# Antibody edits at a mixed apolar and charged site on phiEF24C virion protein 6

This site on virion protein 6 of Enterococcus phage phiEF24C mixes leucine, isoleucine and valine side chains with acidic and basic groups, and it includes the end of the chain. A binder has to cover the apolar surface without stripping water from polar groups that it cannot pair. The binder here is an antibody Fv, with its heavy and light chains each numbered sequentially. All structures and outcomes below are computed, and none comes from measurement.

Target sequence: MNYPKREKVVEVSLASGTYSVFPRRLGVTTNDAMSIVNGAMKGAELPMIPVHKLADRDSELTYVNAFQIQTATENIVDVPERITSLYTKPEDETPEDEEVRLGTINNYFSLR

Starting Fv: VH: EVQLVQSGAEVKKPGSSVKVSCKASGYTYSYYFIHWVRQAPGQGLEWIGEIFFFTGSTKYNQKFKDRATLTVDKSTSTAYMELSSLRSEDTAVYYCARSELFVEGKPFGVWGQGTLVTVSS VL: DIQMTQSPSSVSASVGDRVTITCKASQSISNYLAWYQQKPGKSPKLLIYKAGILQSGVPSRFSDSGSGTDFTLTISSLQPEDFATYFCQQTLSLPFTFGGGTKVEIK

Folding the sequences together gives this model.
Amino acid sequence: MNYPKREKVVEVSLASGTYSVFPRRLGVTTNDAMSIVNGAMKGAELPMIPVHKLADRDSELTYVNAFQIQTATENIVDVPERITSLYTKPEDETPEDEEVRLGTINNYFSLR
Amino acid sequence: EVQLVQSGAEVKKPGSSVKVSCKASGYTYSYYFIHWVRQAPGQGLEWIGEIFFFTGSTKYNQKFKDRATLTVDKSTSTAYMELSSLRSEDTAVYYCARSELFVEGKPFGVWGQGTLVTVSS
Amino acid sequence: DIQMTQSPSSVSASVGDRVTITCKASQSISNYLAWYQQKPGKSPKLLIYKAGILQSGVPSRFSDSGSGTDFTLTISSLQPEDFATYFCQQTLSLPFTFGGGTKVEIK
Repeated sequence: MNYPKREKVVEVSLASGTYSVFPRRLGVTTNDAMSIVNGAMKGAELPMIPVHKLADRDSELTYVNAFQIQTATENIVDVPERITSLYTKPEDETPEDEEVRLGTINNYFSLR
Repeated sequence: EVQLVQSGAEVKKPGSSVKVSCKASGYTYSYYFIHWVRQAPGQGLEWIGEIFFFTGSTKYNQKFKDRATLTVDKSTSTAYMELSSLRSEDTAVYYCARSELFVEGKPFGVWGQGTLVTVSS
Repeated sequence: DIQMTQSPSSVSASVGDRVTITCKASQSISNYLAWYQQKPGKSPKLLIYKAGILQSGVPSRFSDSGSGTDFTLTISSLQPEDFATYFCQQTLSLPFTFGGGTKVEIK
């Protein structure tokens, strides 16, 4: 299986820092994710949106007030090394260890 | 509380199309998916596709990609599934089901009552 | 596509029995599994999702266990309203796929 080394995100900037929305994790397109953020910033939907504190899909979610977002931009971020290091099959890997390794990769890219 | 109400049963001839509606009630929030699932008599469940209600973005089971069309009408809070080039094996109950964008695991938490589509000559 | 295999296809049981149903995925789905109950002539009803989260309003006699490829649904003490068909579903990747179902019948 050909696993990605980078993925698209929507980065939102607030005075407190930069946060990430991962469209693929939500099961939406990047355009959908931008539409969600833009809609919330304009008061079209709920103003509190869940975002990741780091450019990492497994980082803790926090909710931000969309009215305090200064910018929302599409960007590309690296997949964390803890995941990309799993792309290389170890020598003499058992079937059980292979299942754990591939499962970890697939869980990182799954719908959450 | 959200409810999904589907259109009534349909009898169709082979080669024709059917369009099933799924109306959401109690809705004040548009960040959800509508999924379409069918069940042939005495059979299991088969996922046809999904539509993100807010943007209309769709994803299809490749089995149905060439024949199924999912749409939404935001003004009436209604989702539609159209299935074309109908065959007798398309006879089934068609369900719509809702999952929330921000609920982990994408469970189908609310289901419509089902719409029986019978295809016979 | 991820195939979901349920067993048994049916089980005969009495009220008060402990019933277990298994579901096996053709590849790891982590904990992205849901269970549904369906009574004749009715739509499916969500019981459990993310392999462990009980849907609101579902009785505590329903539980599940497992991760990866092997999952079980347990009804700790079968009640008359639990005679139904049960389906598992994976929600890890598209297309979402269901198990073939397990019918729980009166013995």

In the starting model, the heavy chain covers target Leu26, Val28 and Ile36 and makes polar contacts with target Arg25, Asp32 and Glu45. The light chain meets the target's C-terminal stretch, from Asn107 to Arg112. Each mutant is built from and compared with the template, meaning the best design so far.

## Light F96Y

The light F96Y mutant, built from the starting Fv, is predicted to be the weaker binder. Light Phe96 in CDR-L3 has no steady target contact, whereas tyrosine rests against target Leu111. Light Tyr32, however, loses its hydrogen bond and packing with target Ser110 and bonds to Arg112 instead, so the added hydroxyl may disturb its neighbours. The edit is dropped.

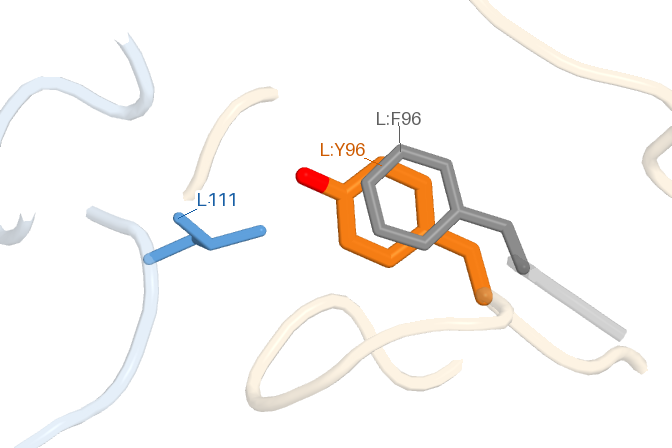
Light F96Y beside target Leu111, with the old side chain gray, the new one orange and the target blue. Each close-up shows one of several predicted models, with close polar atoms joined by dashes; the text follows the consensus of the predictions, so the two can differ.

## Heavy K106M

Predicted binding of the heavy K106M mutant parallels that of the template. The CDR-H3 lysine only grazes target Gly27 and Leu111. Methionine lies against target Arg112, which also gains a salt bridge with heavy Glu50. Losses elsewhere, including heavy Phe33 against target Val28, may cancel these gains. Lysine stays.

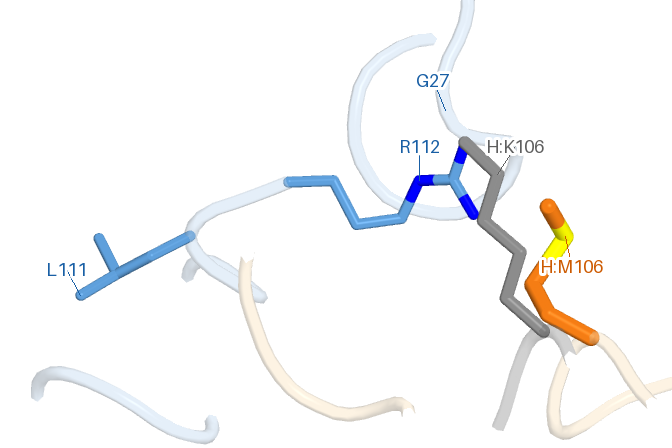
Heavy K106M with target Gly27, Leu111 and Arg112.

## Heavy Y29S, F54Y and S57N

The form carrying heavy Y29S, F54Y and S57N is computed to perform on a par with the template. The new side chains largely repeat the old roles: heavy Ser29 touches target Leu46, heavy Asn57 hydrogen-bonds to target Asp32, and heavy Tyr54 covers target Ser35 and Ile36, though no longer Glu45. None is carried forward.

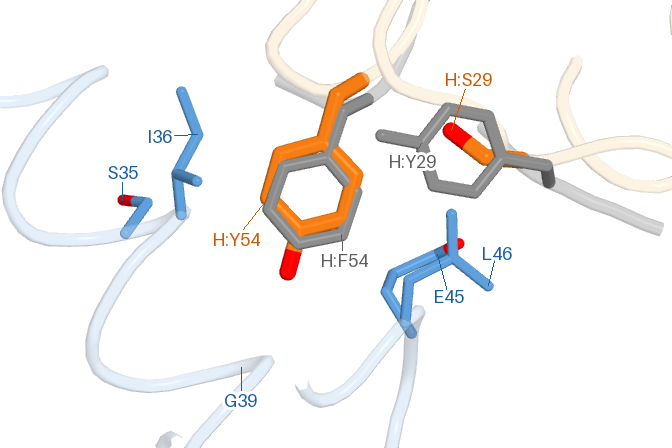
Heavy F54Y and Y29S with target Ser35, Ile36, Glu45 and Leu46.

## Heavy T58K, light N31D and L92F

With heavy T58K plus light N31D and L92F, the modelled association is about as strong as in the template. Neither heavy 58 nor light 31 holds a steady target contact, before or after. Light Phe92 keeps leucine's contact with target Ser110 and adds Asn106, but the salt bridge from heavy Glu104 to target Arg25 is lost. The template is unchanged.

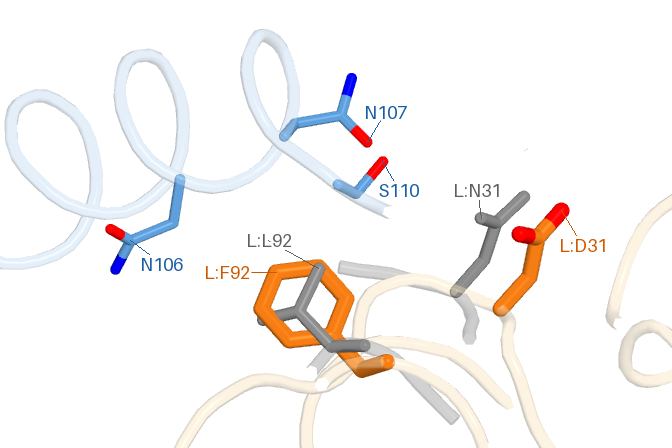
Light L92F and N31D with target Asn106, Asn107 and Ser110.

## Heavy Y29S and L101A, light L92Y

The mutant combining heavy Y29S and L101A with light L92Y is predicted to be by far the weaker binder, and is discarded. In the template, heavy Leu101 in CDR-H3 sits against target Leu26 and Ile36. Alanine may leave that apolar patch uncovered, but the mutant cannot be placed reliably and its edits are not separated here.

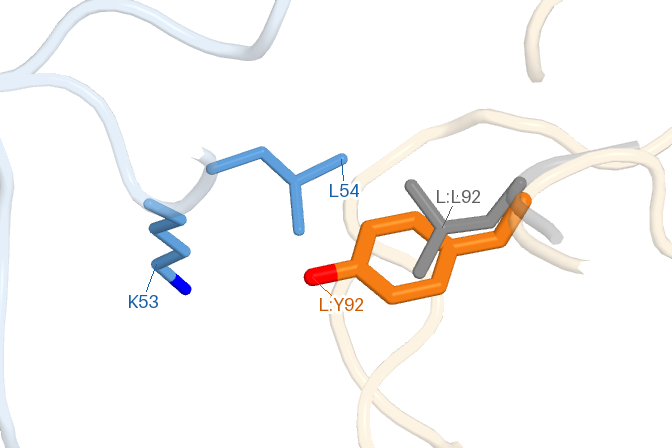
Light L92Y with target Lys53 and Leu54, the template superposed on the mutant's pose.

## Heavy L101W, V103D and E104D

With heavy L101W, V103D and E104D, computed binding falls far short of the template's. No trustworthy pose emerges. Tryptophan may be too large for leucine's place, and the shorter heavy Asp104 may fail to reach target Arg25, the salt-bridge partner of the glutamate. The template stands.

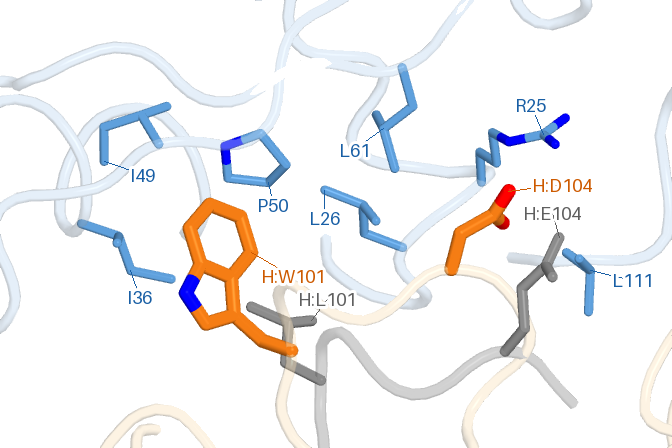
Heavy L101W and E104D with target Arg25, Leu26, Ile36 and their neighbours.

## Heavy L101V and V103I, light F96Y

The form with heavy L101V and V103I plus light F96Y is predicted to perform slightly better than the template, and replaces it. Heavy Val101 keeps contact with target Leu26 but gives up Ile36, heavy 103 still has no steady partner, and light Tyr96 just brushes target Arg112. Heavy Tyr31 gains a hydrogen bond to the backbone of target Ala40. Since F96Y alone is unfavorable, the heavy edits plausibly supply the gain, although neither is isolated.

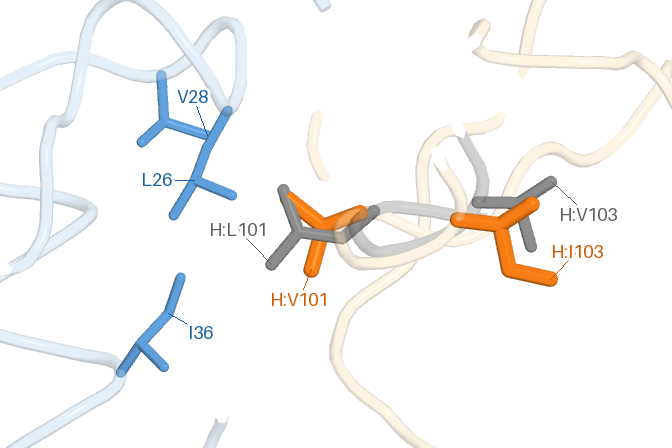
Heavy L101V and V103I with target Leu26, Val28 and Ile36.

## Light S30Q

In the light S30Q mutant, binding is expected to be weaker than in the template. Light Ser30 in CDR-L1 nestles against target Asn107 and hydrogen-bonds to it, whereas glutamine makes only glancing contact. The longer side chain probably overshoots a partner suited to a short hydroxyl. Serine is retained.

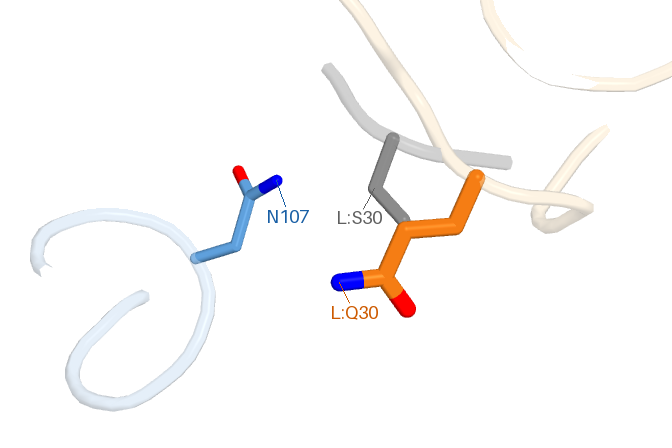
Light S30Q beside target Asn107.

## Heavy Y29L and V101L, light S30Q

Adding heavy Y29L and V101L and light S30Q to the template gives a weaker predicted binder, which is set aside. Its pose is uncertain, leaving the fate of the old contacts with target Leu46, Leu26 and Asn107 unknown. S30Q is a likely contributor, since it is unfavorable alone and the starting Fv accommodates heavy Leu101.

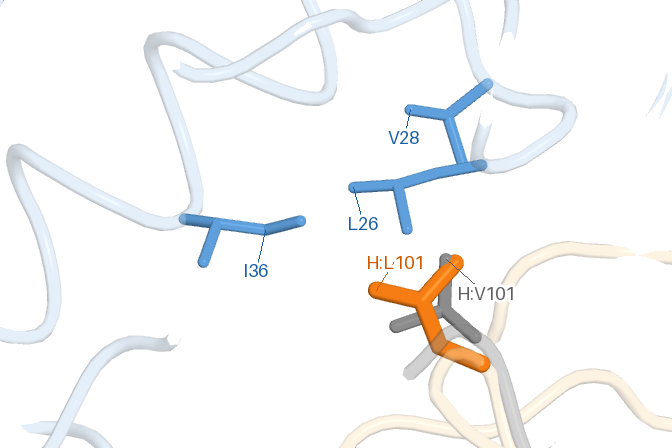
Heavy V101L with target Leu26, Val28 and Ile36.

## Heavy V101A

In predicted binding, the heavy V101A mutant underperforms the template by a wide margin. Valine leans on target Leu26, and removing just two methyl groups leaves no dependable pose. This single edit suggests that heavy 101 needs enough apolar bulk to reach the target, which also fits the earlier mutant containing L101A. Valine stays.

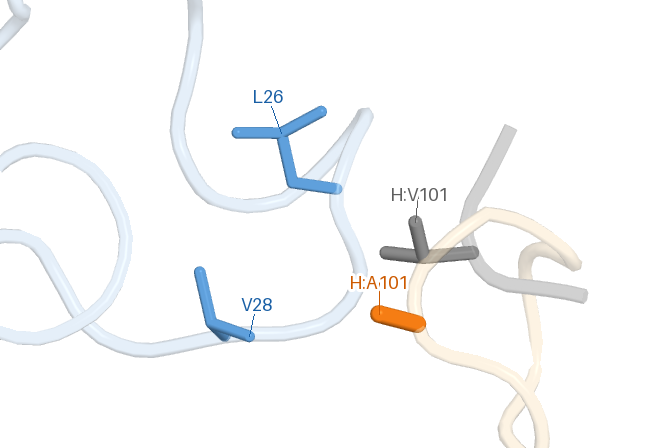
Heavy V101A with target Leu26 and Val28.

## Heavy Y31W, light L92T and Y96F

The form bearing heavy Y31W with light L92T and Y96F is computed to perform better than the template, and all three edits carry forward. In CDR-H1, heavy Tyr31 hydrogen-bonds to the backbone of target Ile36 and Ala40. Tryptophan gives up those bonds but spreads across target Ile36, Ala40, Glu45 and Ile49, plausibly burying more apolar surface.

Light Thr92 hydrogen-bonds to target Ser110, replacing leucine's packing there and its backbone bond with target Leu111. The restored light Phe96 settles against that same Leu111. The gain cannot be assigned to any one edit.

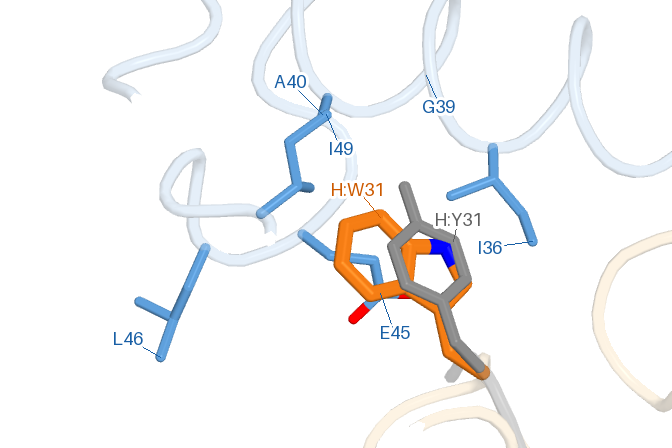
Heavy Y31W with target Ile36, Ala40, Glu45 and Ile49.

## Light N31D, G52N and T92L

With light N31D, G52N and T92L, the modelled association is slightly weaker than in the template. Light Asp31 skims target Asn107, and light Asn52 finds no steady partner. Light Leu92 trades threonine's hydrogen bond for packing against target Asn106 and Ser110 and a backbone bond with Leu111. That trade, or the new proximity of like charges on light Lys50 and target Arg112, may explain the small loss. The edits are not kept.

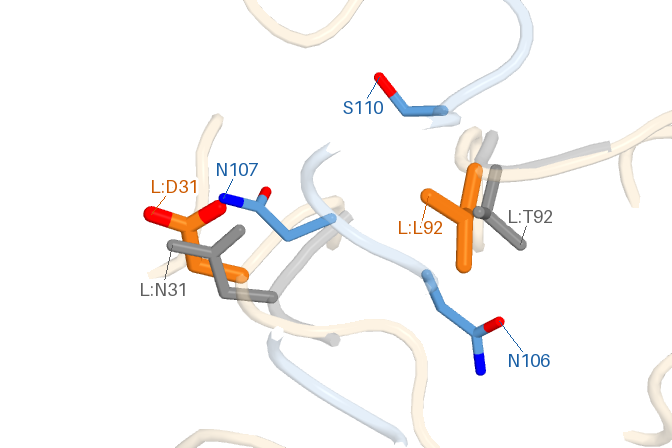
Light T92L and N31D with target Asn106, Asn107 and Ser110.

## Heavy Y29R and I103Q, light Y32H

Built with heavy Y29R and I103Q and light Y32H, this mutant is predicted to be the slightly stronger binder and becomes the template. Heavy Arg29 lies against target Leu46, whereas tyrosine had only grazed Glu45, and heavy Gln103 has no steady contact. Light His32 loses tyrosine's packing on target Ser110, stays against Arg112, and hydrogen-bonds to the backbone of Leu111 and Arg112. This backbone pairing may help, perhaps offset by loss of the salt bridge between heavy Glu104 and target Arg25.

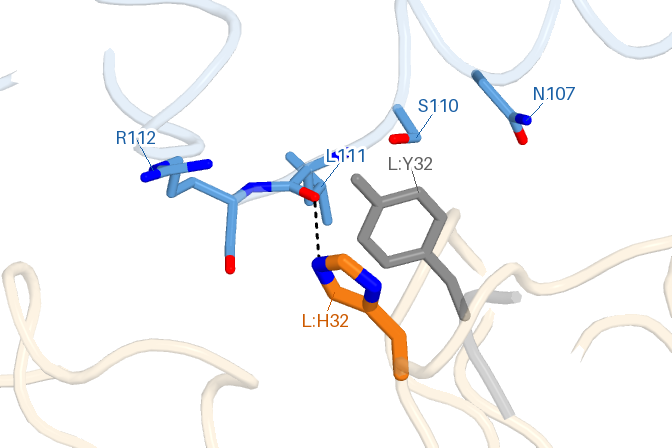
Light Y32H with target Asn107, Ser110, Leu111 and Arg112.

## Heavy F52Y and V101W, light F96W

Expected binding of the mutant with heavy F52Y and V101W and light F96W lags far behind the template's. In the template, heavy Phe52 covers target Val28, Asp32 and Ile36, heavy Val101 now meets target Ile36, and light Phe96 touches target Leu111. Enlarging all three may overcrowd the interface, though the pose is too uncertain to show this. The edits are discarded.

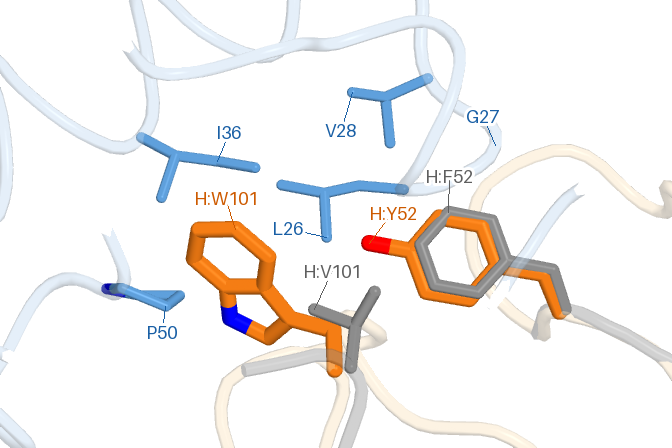
Heavy F52Y and V101W with target Leu26, Val28, Ile36 and Pro50, the template superposed on the mutant's pose.

## Light H32Q

The light H32Q form is predicted to perform better than the template, and is adopted. Glutamine keeps the hydrogen bond to the backbone of target Leu111 but releases Arg112. That arginine loses a backbone bond with heavy Gly105 and gains packing from heavy Lys106. A flexible amide may pair with the backbone more comfortably than a ring, but the contacts alone do not explain the gain.

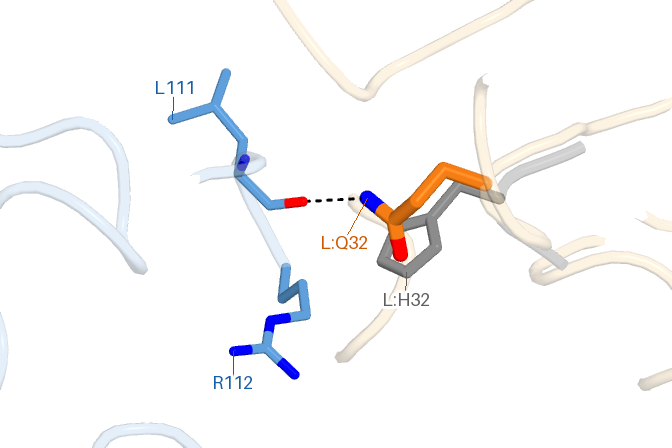
Light H32Q with target Leu111 and Arg112.

## The resulting design and what the predictions favor

The light H32Q mutant is the best design overall, with predicted binding far better than that of the starting Fv and an interface modelled with moderate confidence. Relative to the start, it carries heavy Y29R, Y31W, L101V and V103Q, and light Y32Q and L92T.

Final Fv: VH: EVQLVQSGAEVKKPGSSVKVSCKASGYTRSWYFIHWVRQAPGQGLEWIGEIFFFTGSTKYNQKFKDRATLTVDKSTSTAYMELSSLRSEDTAVYYCARSEVFQEGKPFGVWGQGTLVTVSS VL: DIQMTQSPSSVSASVGDRVTITCKASQSISNQLAWYQQKPGKSPKLLIYKAGILQSGVPSRFSDSGSGTDFTLTISSLQPEDFATYFCQQTTSLPFTFGGGTKVEIK

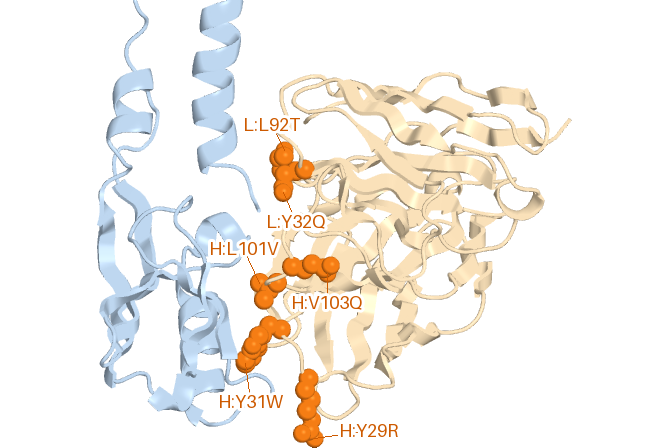
The final complex, with the target pale blue, the binder pale orange and side chains that differ from the start as orange spheres.

The predictions favor aromatic cover over target Leu26, Val28, Ile36, Ala40 and Pro50, supplied by heavy Trp31, Phe33, Phe52 and Phe102. Heavy 101 appears to need a medium aliphatic side chain such as valine or leucine, even though it is not a steady contact in the final model. Around this core, heavy Thr55 and Ser57 offer hydroxyls to target Asp32, and heavy Glu104 again pairs with target Arg25.

Along the target's C-terminal stretch, the models prefer a small hydroxyl at light 30 for Asn107 and an amide at light 32 for the Leu111 backbone. Light Thr92 fits beside target Ser110, while light Leu94 and Phe96 cover target Leu111. The predictions argue against alanine at heavy 101, glutamine at light 30 and tyrosine at light 96 as a lone edit. They also disfavor tryptophan at heavy 101, though that evidence comes only from combined edits.